Mutating a minibinder against a glycine N-acyltransferase-like protein

The target was a glycine N-acyltransferase-like protein from Teleostei.

Target sequence: MEIFKAVASEKGVPSSTLAVCHTMILEDVSKLPQVDSSGISLSSLDESHLGLVNQMWKFAKDEIAVSMIRNMITHFPSCCVLDPEGKPVSWMLMYVSCAMGMLYTLPEHRGKGYAKVVVSTMAKRLHTEGYPVYCFVEPENMVSYRLFKNLGFSEDPLYKHVFYTFNEHKIFQG

Starting binder sequence: SKEVEEFFALLRHPLYVEFYKALFSGDEKKEKELAKKLKPLVREFFDAVDPNYPFIVDEILQTGKRPKQ

Predicted structure:
């Protein structure tokens, strides 16, 4: 159900579709492959990590992006791998729409299986807390698509994740 | 800004979290009930902010029906 789009239409606020993503679902968390987390330090993100998460996010450049990440860190589940100095080196957050996202691993820490551990841990936590286990993937993002498929996620034909812009023509007028 | 603060406060409203939980669990009755409660809150947001305020929101669009269990 598209609540913002419906209300915007009632009020004559112009809108357009920015993007449509596939929704990927893990129907049964017991199907997650066993992922070895021995020797891996896991934690939740906190506000001290905001700068790093924002720095590494592809679209992070303004007050709205910083505010969104702060909202996600302070109010919703997250998971990260910490190095021995306590620095996050791989992480995942949850959007308000319950989708898991912002999965990132620092380049020097890739190839160590951290993304699998972070996604698996996050999925189990969301399931335990009563959330459905979903993510969304842009059609062109084959790396994330393969990762989620290998963990047992599949495309959900019932749902699309749609991004709407409202008043887009005003963004560049200042 | 005020618009940014009101937007994210609305998105984390407990009814919105419950709405997404109902939607993804396939509880159509609860989903519809919560949507009816959320619409007035969204109307208040649009009434409170600059009518030309530009923003982006993601929404979940159902394109099929759940199989009955």
């Amino acid at each position: 159900m598209e609540i913002f789009k419906a209300v915007a239409s009632e009020k004559g606020v112009p809108s357009s579709t920015l993007a449509v993503c596939h929704t990927m679902i893990l129907e049964d968390v017991s199907k997650l492959p066993q992922v070895d987390s021995s020797g891996i330090s896991l934690s939740s993100l906190d506000e001290s990590h905001l700068g790093l998460v924002n720095q590494m996010w592809k679209f992070a450049k303004d007050e709205i992006a910083v505010s969104m990440i702060r909202n996600m860190i302070t109010h919703f589940p997250s998971c990260c791998v910490l190095d021995p100095e306590g620095k996050p080196v791989s992480w995942m957050l949850m959007y308000v729409s319950c989708a898991m996202g912002m999965l990132y691993t620092l380049p020097e820490h890739r190839g160590k299986g951290y993304a699998k551990v972070v996604v698996s841990t996050m999925a189990k936590r969301l399931h335990t807390e009563g959330y459905p286990v979903y993510c969304f993937v842009e059609p062109e993002n084959m790396v994330s698509y393969r990762l989620f498929k290998n963990l047992g996620f599949s495309e959900d034909p019932l749902y699309k994740h749609v991004f709407y812009t409202f008043n887009e023509h005003k963004i560049f007028q200042g | 800004s005020k618009e940014v603060e009101e937007f994210f406060a609305l998105l984390r409203h407990p009814l919105y979290v419950e709405f997404y939980k109902a939607l993804f669990s396939g509880d159509e009755k609860k989903e519809k009930e919560l949507a009816k409660k959320l619409k007035p809150l969204v109307r208040e947001f649009f009434d409170a902010v600059d009518p030309n305020y530009p923003f982006i929101v993601d929404e979940i669009l159902q394109t099929g029906k759940r199989p009955k269990q």

All structures and changes in binding described here were computed, not measured.

1. The first variant introduced Leu38Phe/Asn52Gln into the starting binder, the initial baseline. Leu38, in helix 3, touched target Ile3, and loop residue Asn52 touched target Lys170. The pair was predicted to be neutral and was not kept. Phe38 also reached target Phe4, and Gln52 hydrogen-bonded to Lys170. However, binder Phe45 and Phe46 lost contact with Phe4, so the larger ring may simply have redistributed the packing.

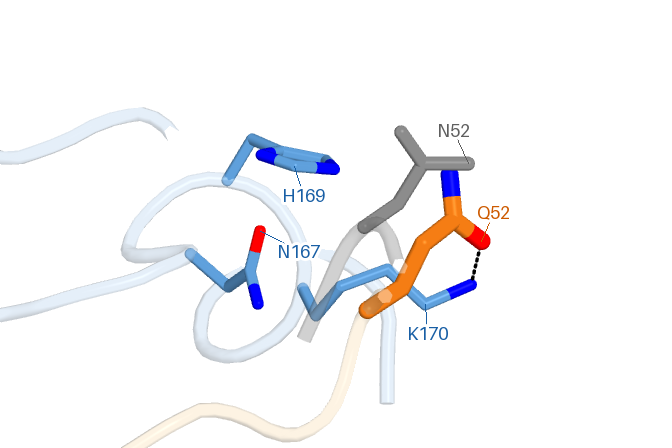
Asn52Gln beside target Asn167, His169 and Lys170, with the old side chain gray, the new one orange and target residues blue. Throughout, dashed lines are the polar contacts of just the one model drawn; some don't hold up in repeat predictions, and the text doesn't count them.

2. Asp58His/Glu59Tyr altered the binder's strand. Asp58 hydrogen-bonded to target Ser97 and His161, and Glu59 to the backbone of target Ile3, Phe4 and Lys5. This variant was predicted to be deleterious and was discarded. His58 rested against target Tyr95, Phe136 and Phe163, and Tyr59 retained backbone pairing with target Val162. Aromatic packing apparently could not replace the lost carboxylate hydrogen bonds, although neither mutation was isolated.

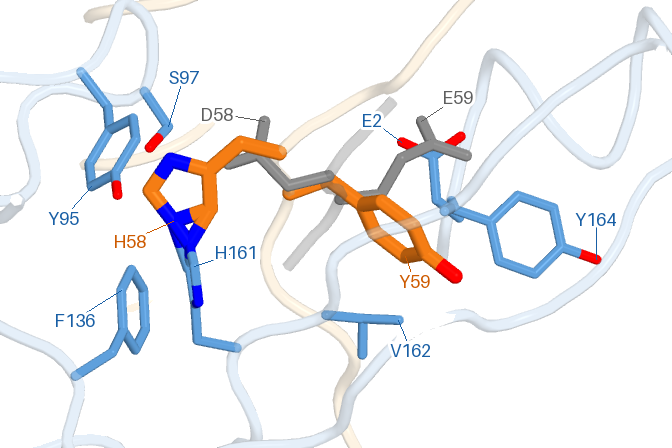
Asp58His/Glu59Tyr among target residues including Tyr95, Ser97, His161 and Val162.

3. Leu10Glu put a charge in helix 1, where leucine had touched target Phe4. The predicted effect was neutral, leaving the baseline unchanged. Glu10 found no lasting partner, but binder Glu5 gained a salt bridge with target Arg70, which may have offset the lost hydrophobic contact.

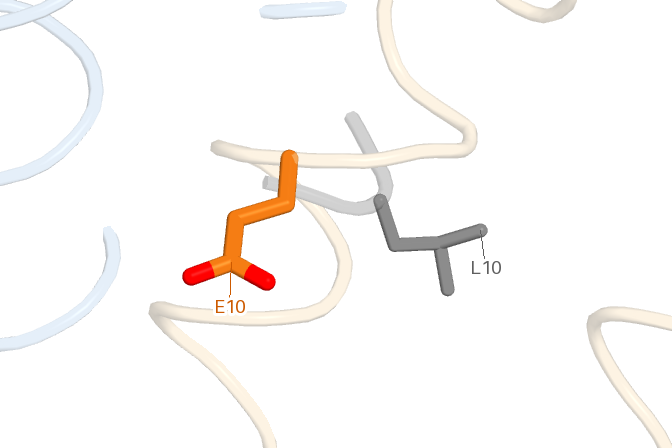
Leu10Glu, with the old binder overlaid on the new pose and no target residue near enough to draw.

4. In helix 2, Phe24Met replaced a ring that lay against target Thr23, Pro132 and Tyr134. It was predicted to be neutral, and Phe24 stayed. Methionine met target Ile25, Tyr134 and Tyr159, suggesting that a flexible hydrophobic chain could cover this patch about as well as a ring.

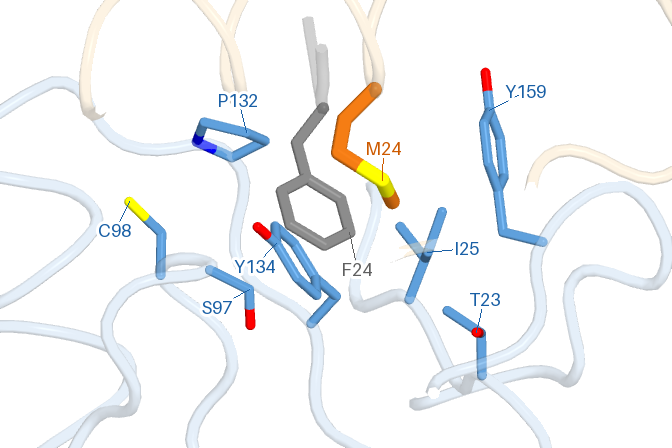
Phe24Met with target Thr23, Ile25, Pro132, Tyr134 and Tyr159.

5. Phe8Tyr/Pro51Val changed two separate sites. Phe8, in helix 1, contacted target Ser67, Met68 and Asn71, while the loop backbone at Pro51 hydrogen-bonded to target Asn167. The combination was predicted to be deleterious and was dropped. Tyr8 kept the same partners, but both Val51 and binder Tyr53 lacked the backbone bonds to Asn167. Removing the rigid proline may have loosened the loop, though tyrosine could also have contributed.

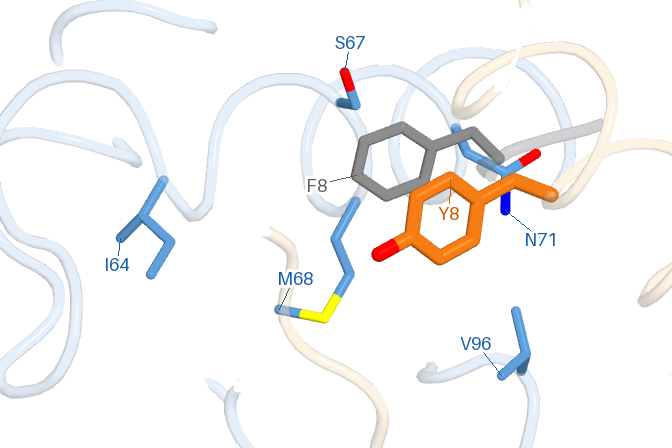
Phe8Tyr beside target Ser67, Met68 and Asn71.

6. Phe19Thr shrank a helix 2 side chain that touched target Met1 and Ile3. The prediction was neutral, so the baseline stood. Thr19 reached only Met1, but binder Tyr20 now touched Met1 and binder Lys39 touched Ile3, possibly compensating for the missing ring.

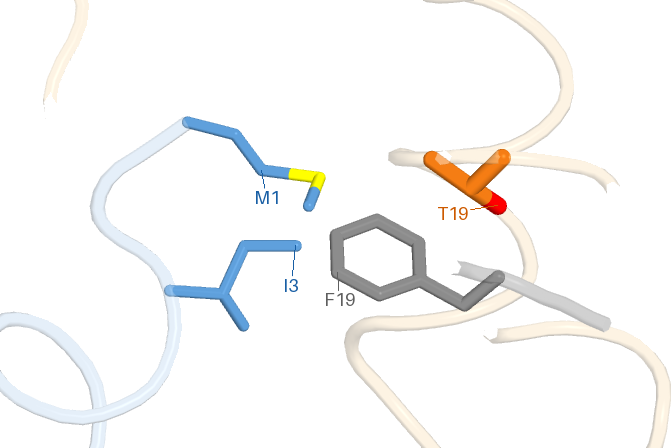
Phe19Thr next to target Met1 and Ile3.

7. Tyr53Asp/Glu59Arg combined a loop mutation with a charge reversal in the strand. The Tyr53 backbone bonded to target Asn167, and Glu59 to the backbone of target Ile3 through Lys5. Predicted to be deleterious, the pair was set aside. Asp53 only grazed Asn167, while Arg59 traded those bonds to Ile3 through Lys5 for a salt bridge with target Glu2. Glutamate probably capped the exposed amide groups at the start of that target helix, a role suiting neither arginine nor tyrosine, although the loop change may also have mattered.

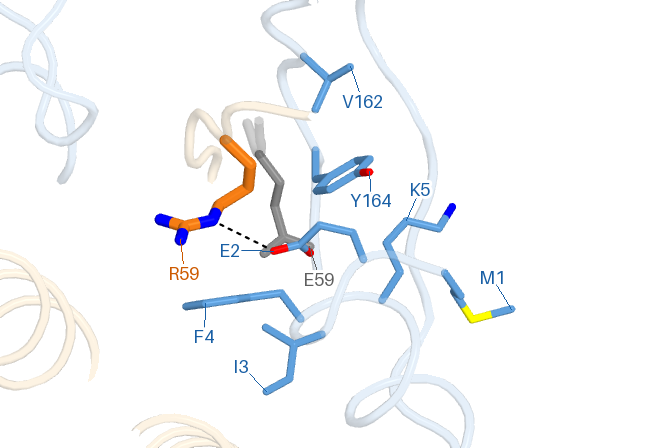
Glu59Arg near target Glu2, Ile3, Phe4, Lys5 and Tyr164.

8. Ile56Thr added a hydroxyl at a strand position that contacted target Leu18 and Thr165. The mutation was predicted to be neutral and was not retained. Thr56 hydrogen-bonded to Thr165 and the backbone of target Ile64, and touched target Ala65, Met68 and Phe163. These gains may have been balanced by binder Pro51 and Pro54 losing their contacts with target Asn167.

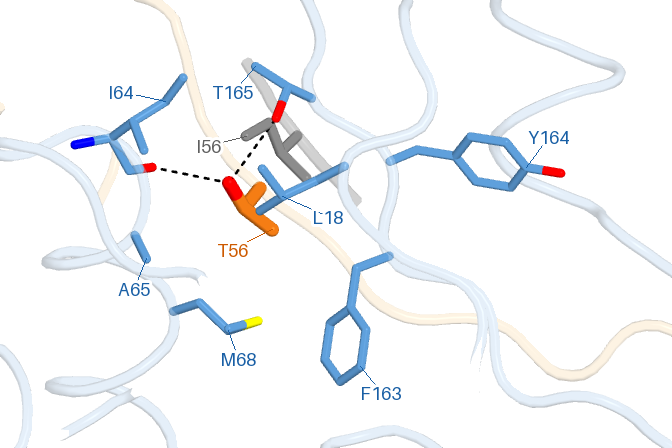
Ile56Thr amid target Leu18, Ile64, Met68, Phe163 and Thr165.

9. Asn52Gln/Pro54Leu altered the loop before the strand, where Asn52 touched target Lys170 and Pro54 touched target Asn167 and Ile171. Together they were predicted to be neutral, and neither was kept. Gln52 had no stable partner this time, and Leu54 lay against target Thr165 and Glu168. This part of the loop seemed able to exchange contacts at little cost.

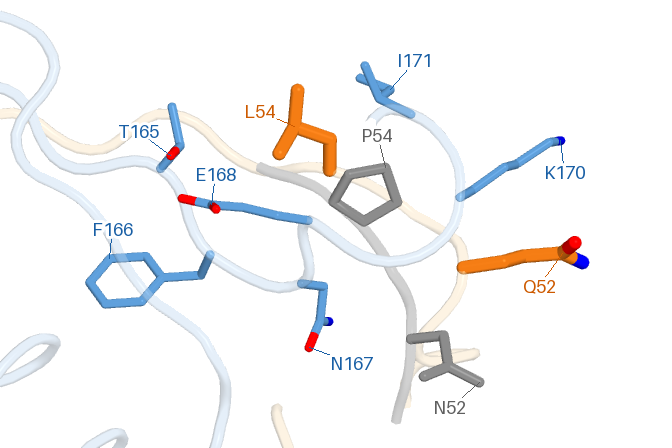
Asn52Gln/Pro54Leu alongside target Thr165, Asn167, Glu168, Lys170 and Ile171.

10. Ile60Val shortened a strand residue that touched target Tyr159 and His161 and shared a backbone hydrogen bond with target Met1. With a neutral prediction, the baseline remained. Val60 kept only the Tyr159 contact, while binder Arg66 gained a salt bridge to target Asp156. Perhaps the lost contacts were minor, or the bridge made up for them.

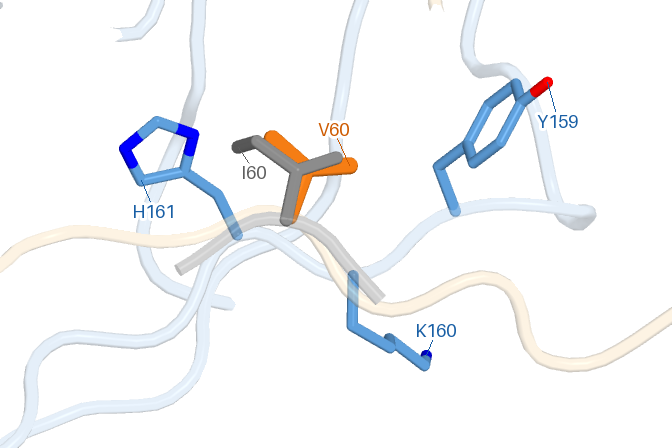
Ile60Val beside target Tyr159, Lys160 and His161.

11. Ser1Arg/Asp58Thr changed the binder's first residue, which only brushed target Glu63, and the strand aspartate bonded to target Ser97 and His161. The variant was predicted to be deleterious and went no further. Arg1 made no persistent contact, and Thr58 touched target Tyr95 and Phe163 without either hydrogen bond. Histidine had forfeited the same bonds, making their loss a plausible cause, though position 58 was never mutated alone.

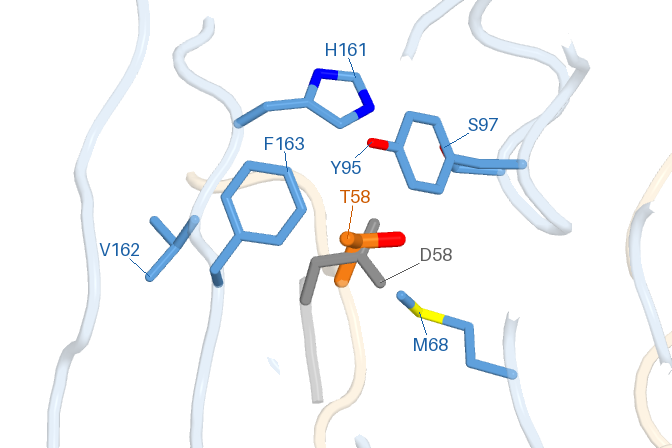
Asp58Thr with target Tyr95, Ser97, His161 and Phe163.

12. Val57Tyr enlarged a strand residue that sat against target Phe4 and Phe166 and paired with the backbone of target Tyr164. This single mutation was predicted to be deleterious, so valine stayed. Tyr57 preserved those contacts and added target Val96. However, binder Phe8 lost target Ser67 and Met68, and binder Arg12 lost its bond to target Asn71, suggesting that the bulky ring displaced helix 1.

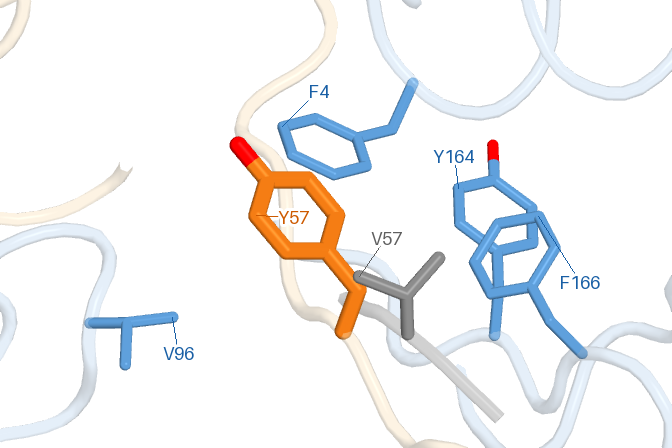
Val57Tyr among target Phe4, Val96, Tyr164 and Phe166.

13. Phe8Ser removed the helix 1 ring that lay against target Ser67, Met68 and Asn71. It was predicted to be beneficial and became the new baseline. Ser8 hydrogen-bonded to Asn71, which lost its bond to binder Arg12. Binder Phe7 took over the contacts with Ser67 and Met68, and binder Leu11 reached Asn71. A small polar residue probably let the helix settle in a way that phenylalanine and tyrosine did not allow.

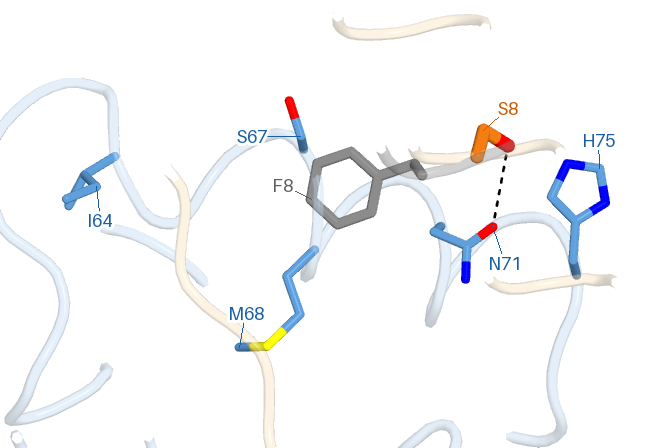
Phe8Ser near target Ser67, Met68, Asn71 and His75.

14. Thr63Val was made on the baseline carrying Ser8. Thr63, in the loop after the strand, touched target Lys160 and shared a backbone bond with target Leu158. The swap was predicted to be neutral and was left out. Val63 preserved both interactions and added packing against Leu158, implying that the hydroxyl mattered little.

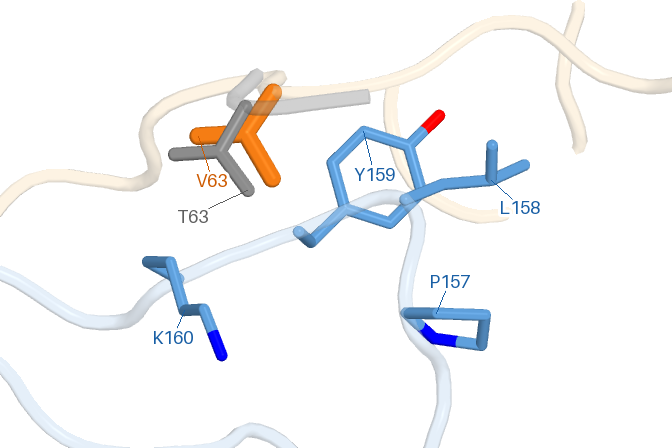
Thr63Val alongside target Pro157, Leu158, Tyr159 and Lys160.

15. Ile56Leu/Leu61Glu changed two strand residues. In this baseline, Ile56 was surrounded by target Leu18, Trp57, Ile64, Ala65, Met68, Phe163 and Thr165. Leu61 touched target Glu2 and Val162 and paired with the backbone of target Lys160. The variant was predicted to be beneficial, and both mutations were kept. Leu56 filled the same pocket and added a backbone hydrogen bond with Ile64. Glu61 retained the backbone pairing but lost Val162 and sat near the like-charged Glu2. A better fit of leucine therefore seemed the likelier explanation, but neither mutation was tested alone.

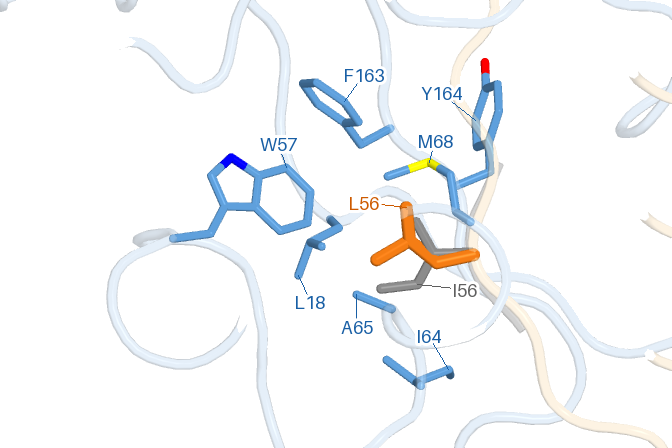
Ile56Leu amid target Leu18, Trp57, Ile64, Ala65, Met68 and Phe163.

The best design overall carried Phe8Ser/Ile56Leu/Leu61Glu. It was predicted to bind better than the starting binder, with a confidently modelled interface.

Final binder sequence: SKEVEEFSALLRHPLYVEFYKALFSGDEKKEKELAKKLKPLVREFFDAVDPNYPFLVDEIEQTGKRPKQ

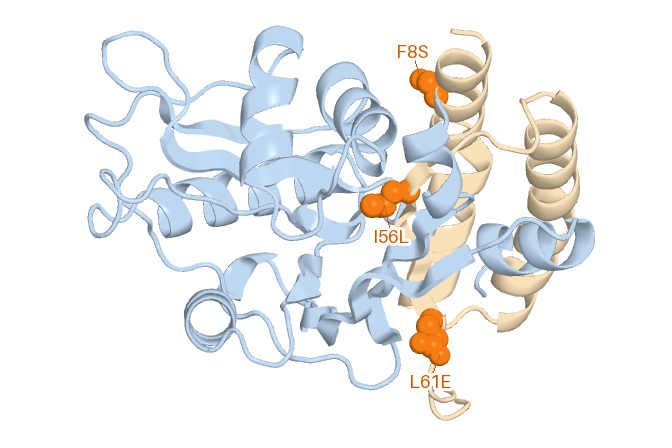
The whole final complex, with the target pale blue, the binder pale orange and the Phe8Ser/Ile56Leu/Leu61Glu side chains as orange spheres.

For this target, the predictions favored a binder strand, around positions 55 to 61, paired with the target backbone from Lys160 to Phe166. Along it, they favored leucine in the pocket at 56, compact valine at 57, aspartate at 58 to bond with target Ser97 and His161, and glutamate at 59 to cap the target's first helix. The evidence for Leu56, Asp58 and Glu59 came from double mutations. On the binder's helices, they favored small, polar serine at 8 facing target Asn71, while hydrophobic residues such as Phe7, Leu11, Val42 and Phe46 surrounded target Phe4.

Binder positions 10, 19, 24, 38, 52, 54, 60 and 63 tolerated the replacements tried, without predicted gain. The predictions argued against a bulky ring at 57, against giving up the carboxylates at 58 and 59 and, more tentatively, against replacing Pro51 in the loop that held target Asn167.